Biochemist: The target is CoA pyrophosphatase from Pseudomonadota.

Target sequence: MVRGDAHMPAAVLVPLVLRDDAASVLLTRRTDHLHHHPGQISFPGGRVEKGDASPVATALRETQEEIGLGADRVELIGALPDYFTGTGFRVTPVVGLVHPPFELTLDTFEVAEAFEVPLSHFLDPANHLRHSLEIEGRTRHFHAMPYGDYYIWGATAGMLMSLYRVMTEVDPVRS

Starting minibinder: QSLADQLSPEEMEMLKKALPQMMRIPSKADKEGASDEELNKAVNGFLEDLKSHSPEAYKAFIEVIDDLQ

Structural biologist: Every structure here, and every effect on the interface, is computed rather than measured.

Biochemist: What does Lys31 to Met do in the binder's first helix?

Structural biologist: The variant is predicted to bind far more weakly than the start, which remains the working design. Lys31 forms a salt bridge with the target's Asp149. Methionine is similarly long but uncharged, and the complex can no longer be modelled reliably, so the charge may matter.

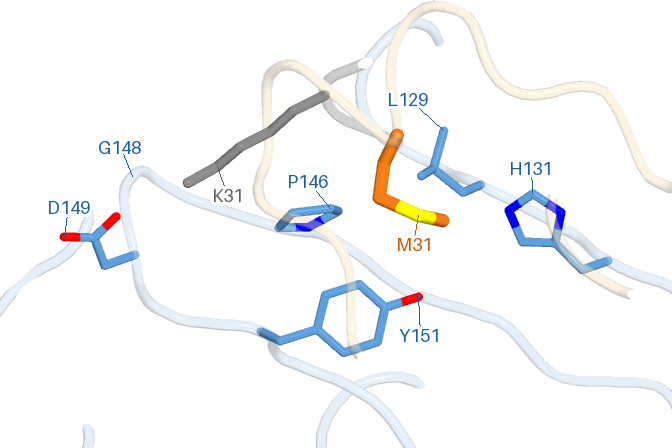
Lys31 to Met, with the old side chain gray, the new one orange, and target residues including Asp149 and Tyr151 blue. These views use one predicted model apiece and draw its polar contacts as dashes; the text counts only contacts that most of the models share.

Biochemist: And Leu47 to Val, in the second helix?

Structural biologist: It scores far below the working design. Leu47 rests against the target's Ile135. Valine is also hydrophobic but perhaps too short to reach, and the binder's placement becomes uncertain.

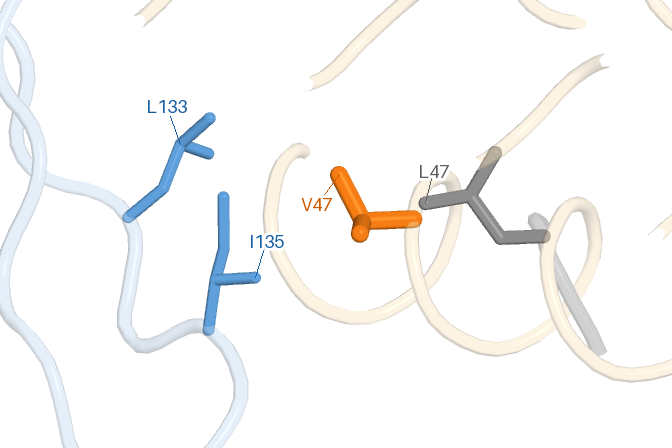
Leu47 to Val, beside target residues Leu133 and Ile135.

Biochemist: What about Asp5 to His, in the opening loop?

Structural biologist: That makes a much poorer predicted binder, with no dependable binding arrangement. Asp5 only grazes the target's His35, so the contacts don't explain a loss this large.

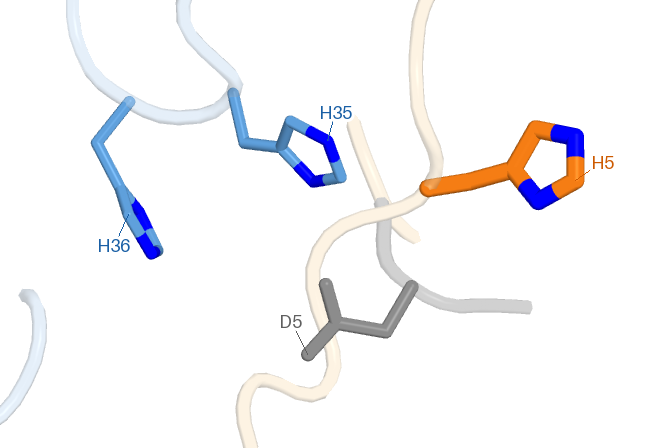
Asp5 to His, near the target's His35 and His36.

Biochemist: In the same loop, how does Ser2 to Asp fare?

Structural biologist: It scores about level, and the working design stays. Ser2 brushes the target's His36, whereas aspartate makes no lasting contact. Elsewhere, binder Lys51 gains a salt bridge to target Glu136, without evident net benefit.

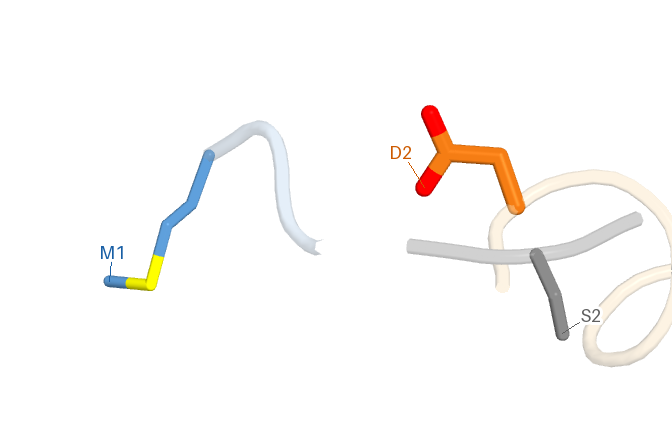
Ser2 to Asp near target Met1, with the old binder laid onto the new pose.

Biochemist: Suppose Asp5 to Tyr comes with Lys16 to Pro.

Structural biologist: Predicted binding is far weaker, and the pose is unclear. Asp5 lightly touches target His35, while Lys16 lies against target His33 and Leu34. Proline lacks a backbone amide hydrogen and could disrupt the first helix, but this round cannot separate the two replacements.

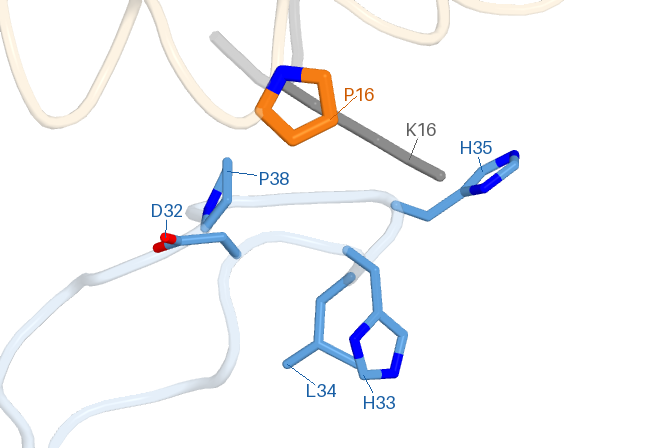
Lys16 to Pro, overlaid on the earlier pose near target His33 and Leu34.

Biochemist: How about Asn40 to Glu, in the second helix?

Structural biologist: It scores below the working design. Asn40 hydrogen-bonds to the target backbone at Ser132 and Glu134 and touches Leu133 between them. Its amide both donates and accepts hydrogen bonds. Glutamate's longer side chain only accepts, which may be why no convincing complex emerges.

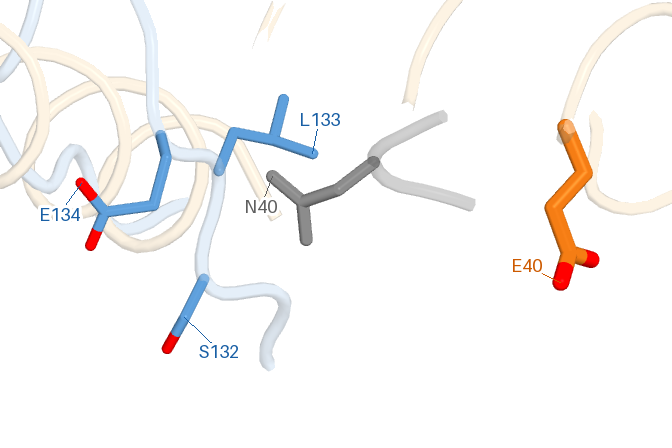
Asn40 to Glu, overlaid on the earlier pose beside target Ser132, Leu133 and Glu134.

Biochemist: What happens with Leu15 to Phe, in the first helix?

Structural biologist: The result is a far poorer predicted binder that cannot be placed with confidence. Leu15 only skims the target's His35 and Pro38. A bulky ring might upset the binder's own packing, though the contacts don't settle it.

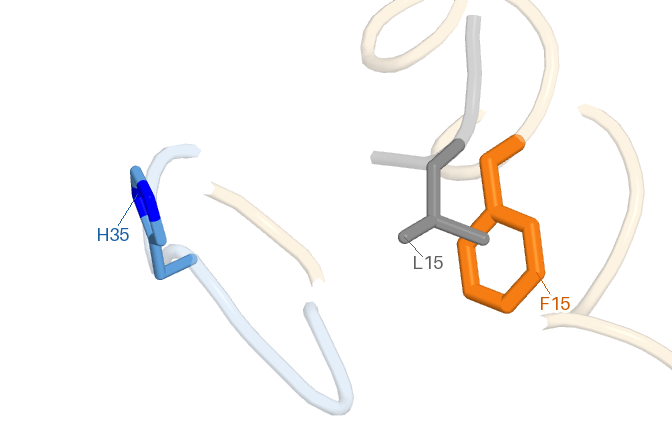
Leu15 to Phe, overlaid on the earlier pose near target His35.

Biochemist: And Ile65 to Thr, in the third helix?

Structural biologist: That scores far below the working design. Ile65, like Leu47, leans on the target's Ile135. The smaller, more polar threonine probably covers that hydrophobic spot less well, and its modelled complex is unreliable.

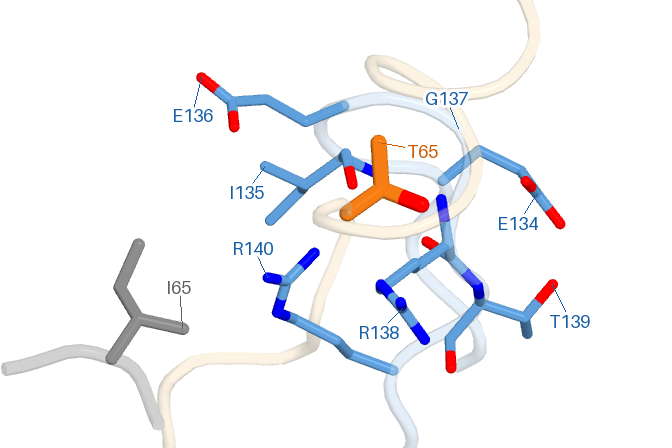
Ile65 to Thr, overlaid on the earlier pose along target Glu134 through Arg140.

Biochemist: What comes of pairing Lys16 to Phe with Leu19 to Asn?

Structural biologist: The pair is predicted to bind much more weakly, with no settled pose. Along the first helix, Lys16 meets target His33 and Leu34, and Leu19 meets target His37 and Trp153. Polar asparagine may suit those rings poorly, but either replacement could be responsible.

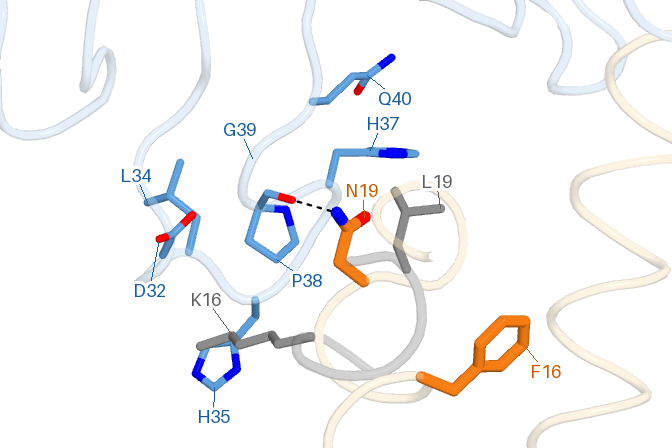
Leu19 to Asn and Lys16 to Phe, with target residues including Leu34, His37 and Pro38.

Biochemist: And Met23 to His together with Asp66 to Gln?

Structural biologist: They score far below the working design. In the first helix, Met23 nestles against target Tyr151 and Trp153; in the third, Asp66 forms a salt bridge with target Arg140. A flexible hydrophobic chain and a charge vanish together, and the variant's position is uncertain, so neither can be singled out.

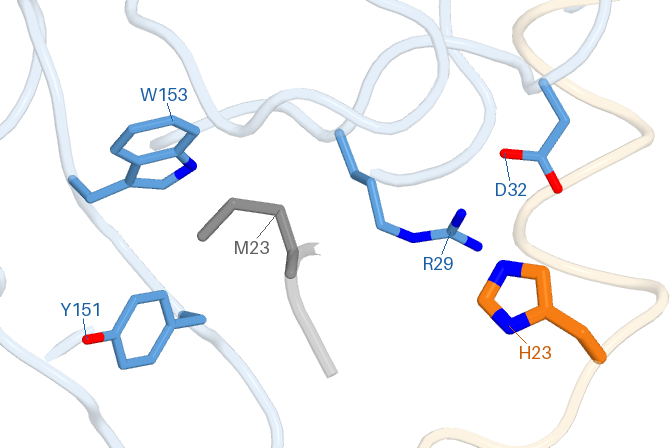
Met23 to His, overlaid on the earlier pose near target Tyr151 and Trp153.

Biochemist: Back in the opening loop, what does Ser2 to Leu do?

Structural biologist: It gives a much poorer predicted binder, without a trustworthy pose. Serine's faint contact with target His36 hardly explains that. Since aspartate is tolerated, this position may prefer a small polar residue.

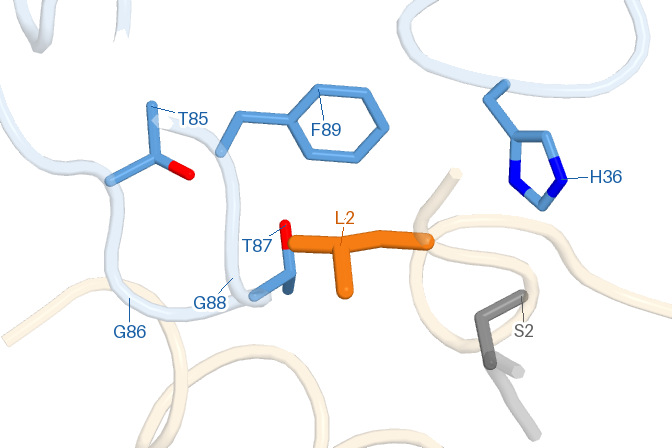
Ser2 to Leu, overlaid on the earlier pose near target His36, Thr87 and Phe89.

Biochemist: How does Asn40 to His compare?

Structural biologist: It is predicted to bind far more weakly than the working design, still the starting sequence, and finds no clear placement. Like glutamate, histidine is larger than asparagine, suggesting that the hydrogen bonds to the target backbone at Ser132 and Glu134 need a compact amide.

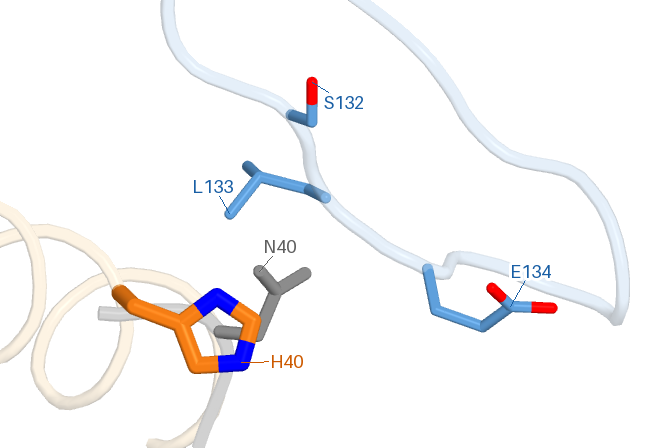
Asn40 to His, beside target Ser132, Leu133 and Glu134.

Biochemist: What about Pro26 to Met with Val64 to Met?

Structural biologist: This variant is predicted to bind more tightly and becomes the working design. In the first helix, Pro26 touches target Tyr151; Met26 reaches Trp153 too, while binder Met23 gives up Tyr151. In the third helix, Met64 settles against target His37, which valine only grazed. Longer, flexible chains may fit these rings better, and removing proline may steady the helix, but the credit belongs to the pair.

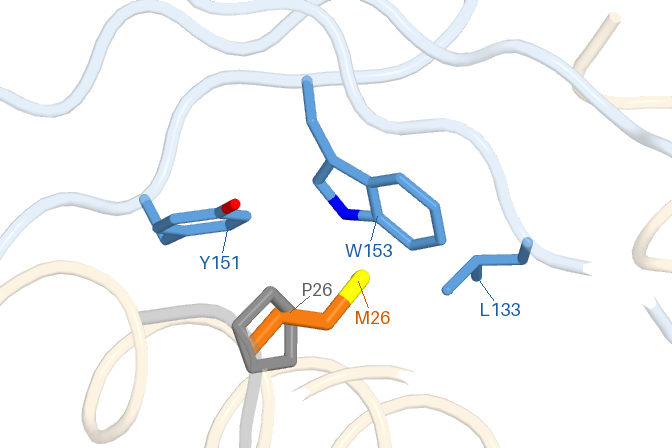
Pro26 to Met, with target Leu133, Tyr151 and Trp153.

Biochemist: Next door in the first helix, what of Ser27 to Ala?

Structural biologist: Predicted binding is essentially unchanged, so serine stays. Both small residues sit against target Tyr151, suggesting the hydroxyl is dispensable. Binder Lys31 also loses its salt bridge to target Asp149, so that bridge alone may not explain the Lys31 to Met result.

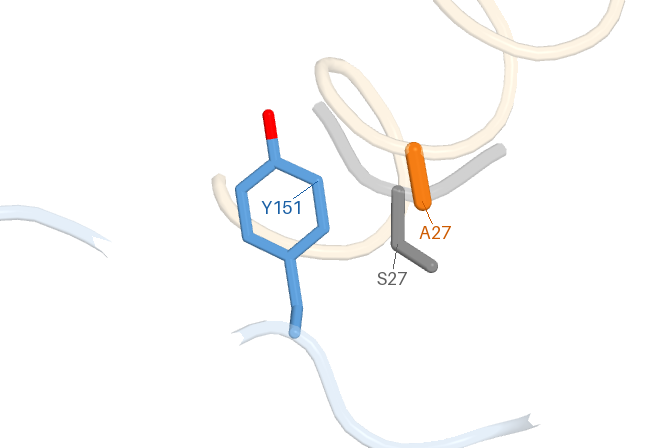
Ser27 to Ala, beside target Tyr151.

Biochemist: And Phe61 to Leu, in the third helix?

Structural biologist: It scores above the working design and is carried forward. Neither residue holds a contact with the target, so the effect is probably indirect, perhaps through repacking of the helices. Binder Leu19 gains target Pro38 and Gln40 but loses Trp153. Binder Met23 also gains Gln40, while binder Leu39 leaves target Leu133.

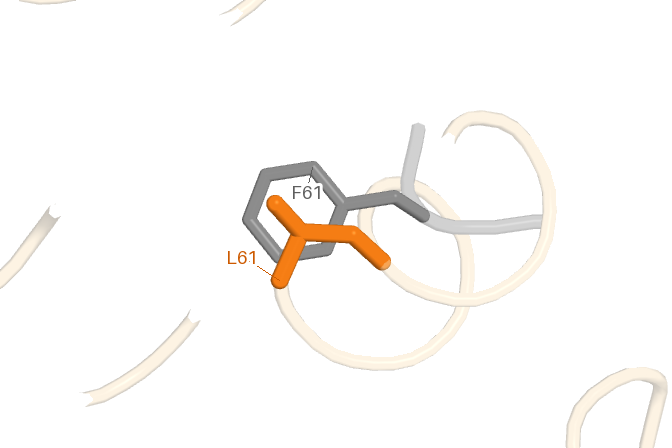
Phe61 to Leu, with no target residue close enough to be drawn.

Biochemist: What if Met12 to Phe is combined with Met64 to Val?

Structural biologist: That is a poorer predicted binder, and both methionines stay. In the first helix, Phe12 spreads from target His35 onto His33 and Leu34, while binder Lys16 shifts from target His33 to Asp32, and binder Asp5 switches its hydrogen bond from target His36 to His35. Met64 covers target His37 and Pro38, whereas valine scarcely reaches His37. Either crowding by the ring or the shorter valine could account for the loss.

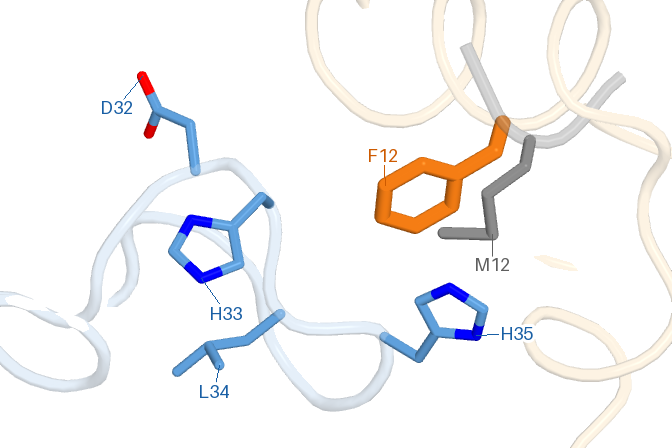
Met12 to Phe, with target Asp32, His33, Leu34 and His35.

Biochemist: How does Asp36 to Phe fare in the second helix?

Structural biologist: It is predicted to bind more weakly and is not kept. Asp36 hydrogen-bonds to target His131 and Ser132, including the serine's backbone. Phenylalanine merely rests against Ser132, and the missing bonds plausibly explain the drop. Contacts shift elsewhere too: binder Leu39 regains target Leu133, but binder Met23 loses target Gln40.

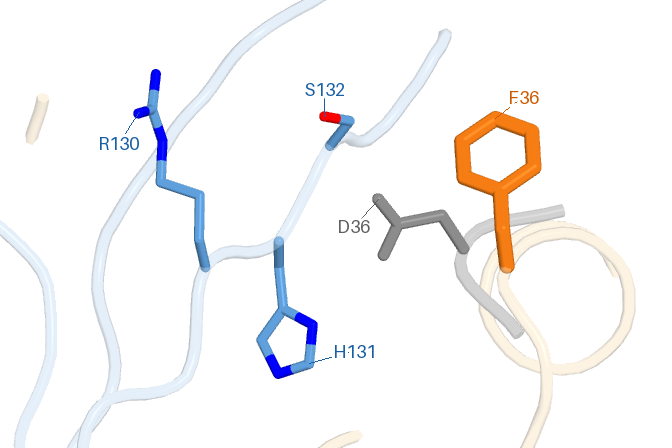
Asp36 to Phe, near target Arg130, His131 and Ser132.

Biochemist: And Asp67 to Glu, in the third helix?

Structural biologist: It is a better predicted binder and becomes the working design. Asp67 hydrogen-bonds to target His37 and Thr87 and lies against both, plus Phe89. Glutamate keeps the charge, the His37 bond and the Thr87 packing, while binder Asp66 loses a backbone hydrogen bond to target Gly86. Extra length might ease the geometry, but the contacts alone don't explain the gain.

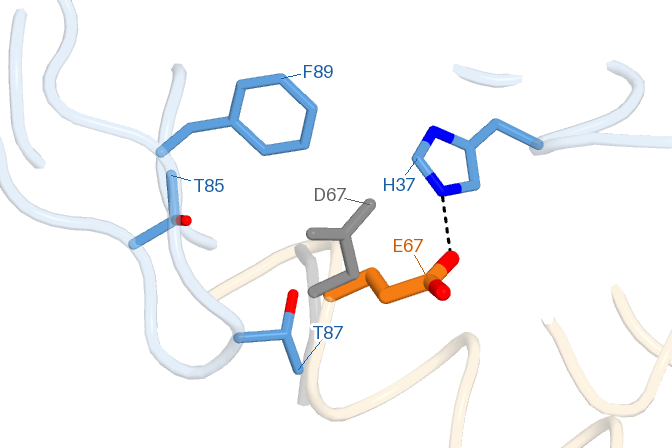
Asp67 to Glu, with target His37, Thr85, Thr87 and Phe89.

Biochemist: Which design comes out best overall?

Structural biologist: The one carrying Pro26 to Met, Phe61 to Leu, Val64 to Met and Asp67 to Glu. It is predicted to bind far more tightly than the start, with a confidently modelled interface.

Final sequence: QSLADQLSPEEMEMLKKALPQMMRIMSKADKEGASDEELNKAVNGFLEDLKSHSPEAYKALIEMIDELQ

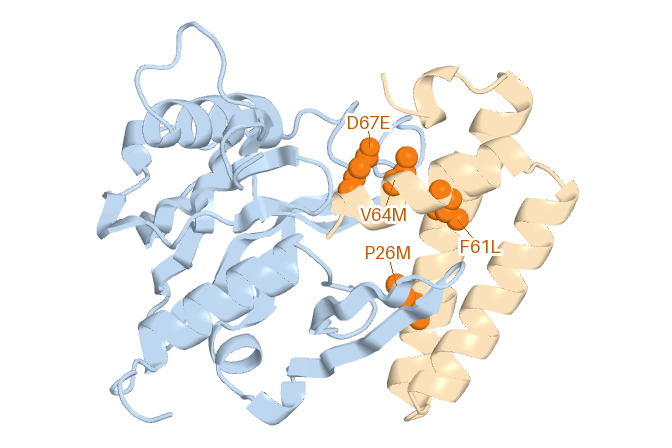
The final complex, with the target pale blue, the binder pale orange, and side chains that differ from the start as orange spheres.

Biochemist: So what does this target want from a binder?

Structural biologist: The predictions favor flexible hydrophobic side chains at binder positions 19, 23, 26, 64 and 68, against the target surface formed by His37, Gln40, Tyr151 and Trp153. They also favor leucine at binder position 47, against target Ile135, with isoleucine kept at 65 and leucine away from the interface at 61.

Polar contacts appear to need a close fit: binder Asp36 bonds to target His131 and Ser132, and binder Asn40 to the adjoining target backbone. Binder Lys31 pairs with target Asp149, and binder Glu67 with target His37.

The predictions argue against shrinking binder residues 47 or 65, removing the charge at 31, enlarging Asn40, or putting phenylalanine at 15 or 36. They also disfavor leucine at 2 and histidine at 5, so even a position that hardly meets the target is not necessarily free to change.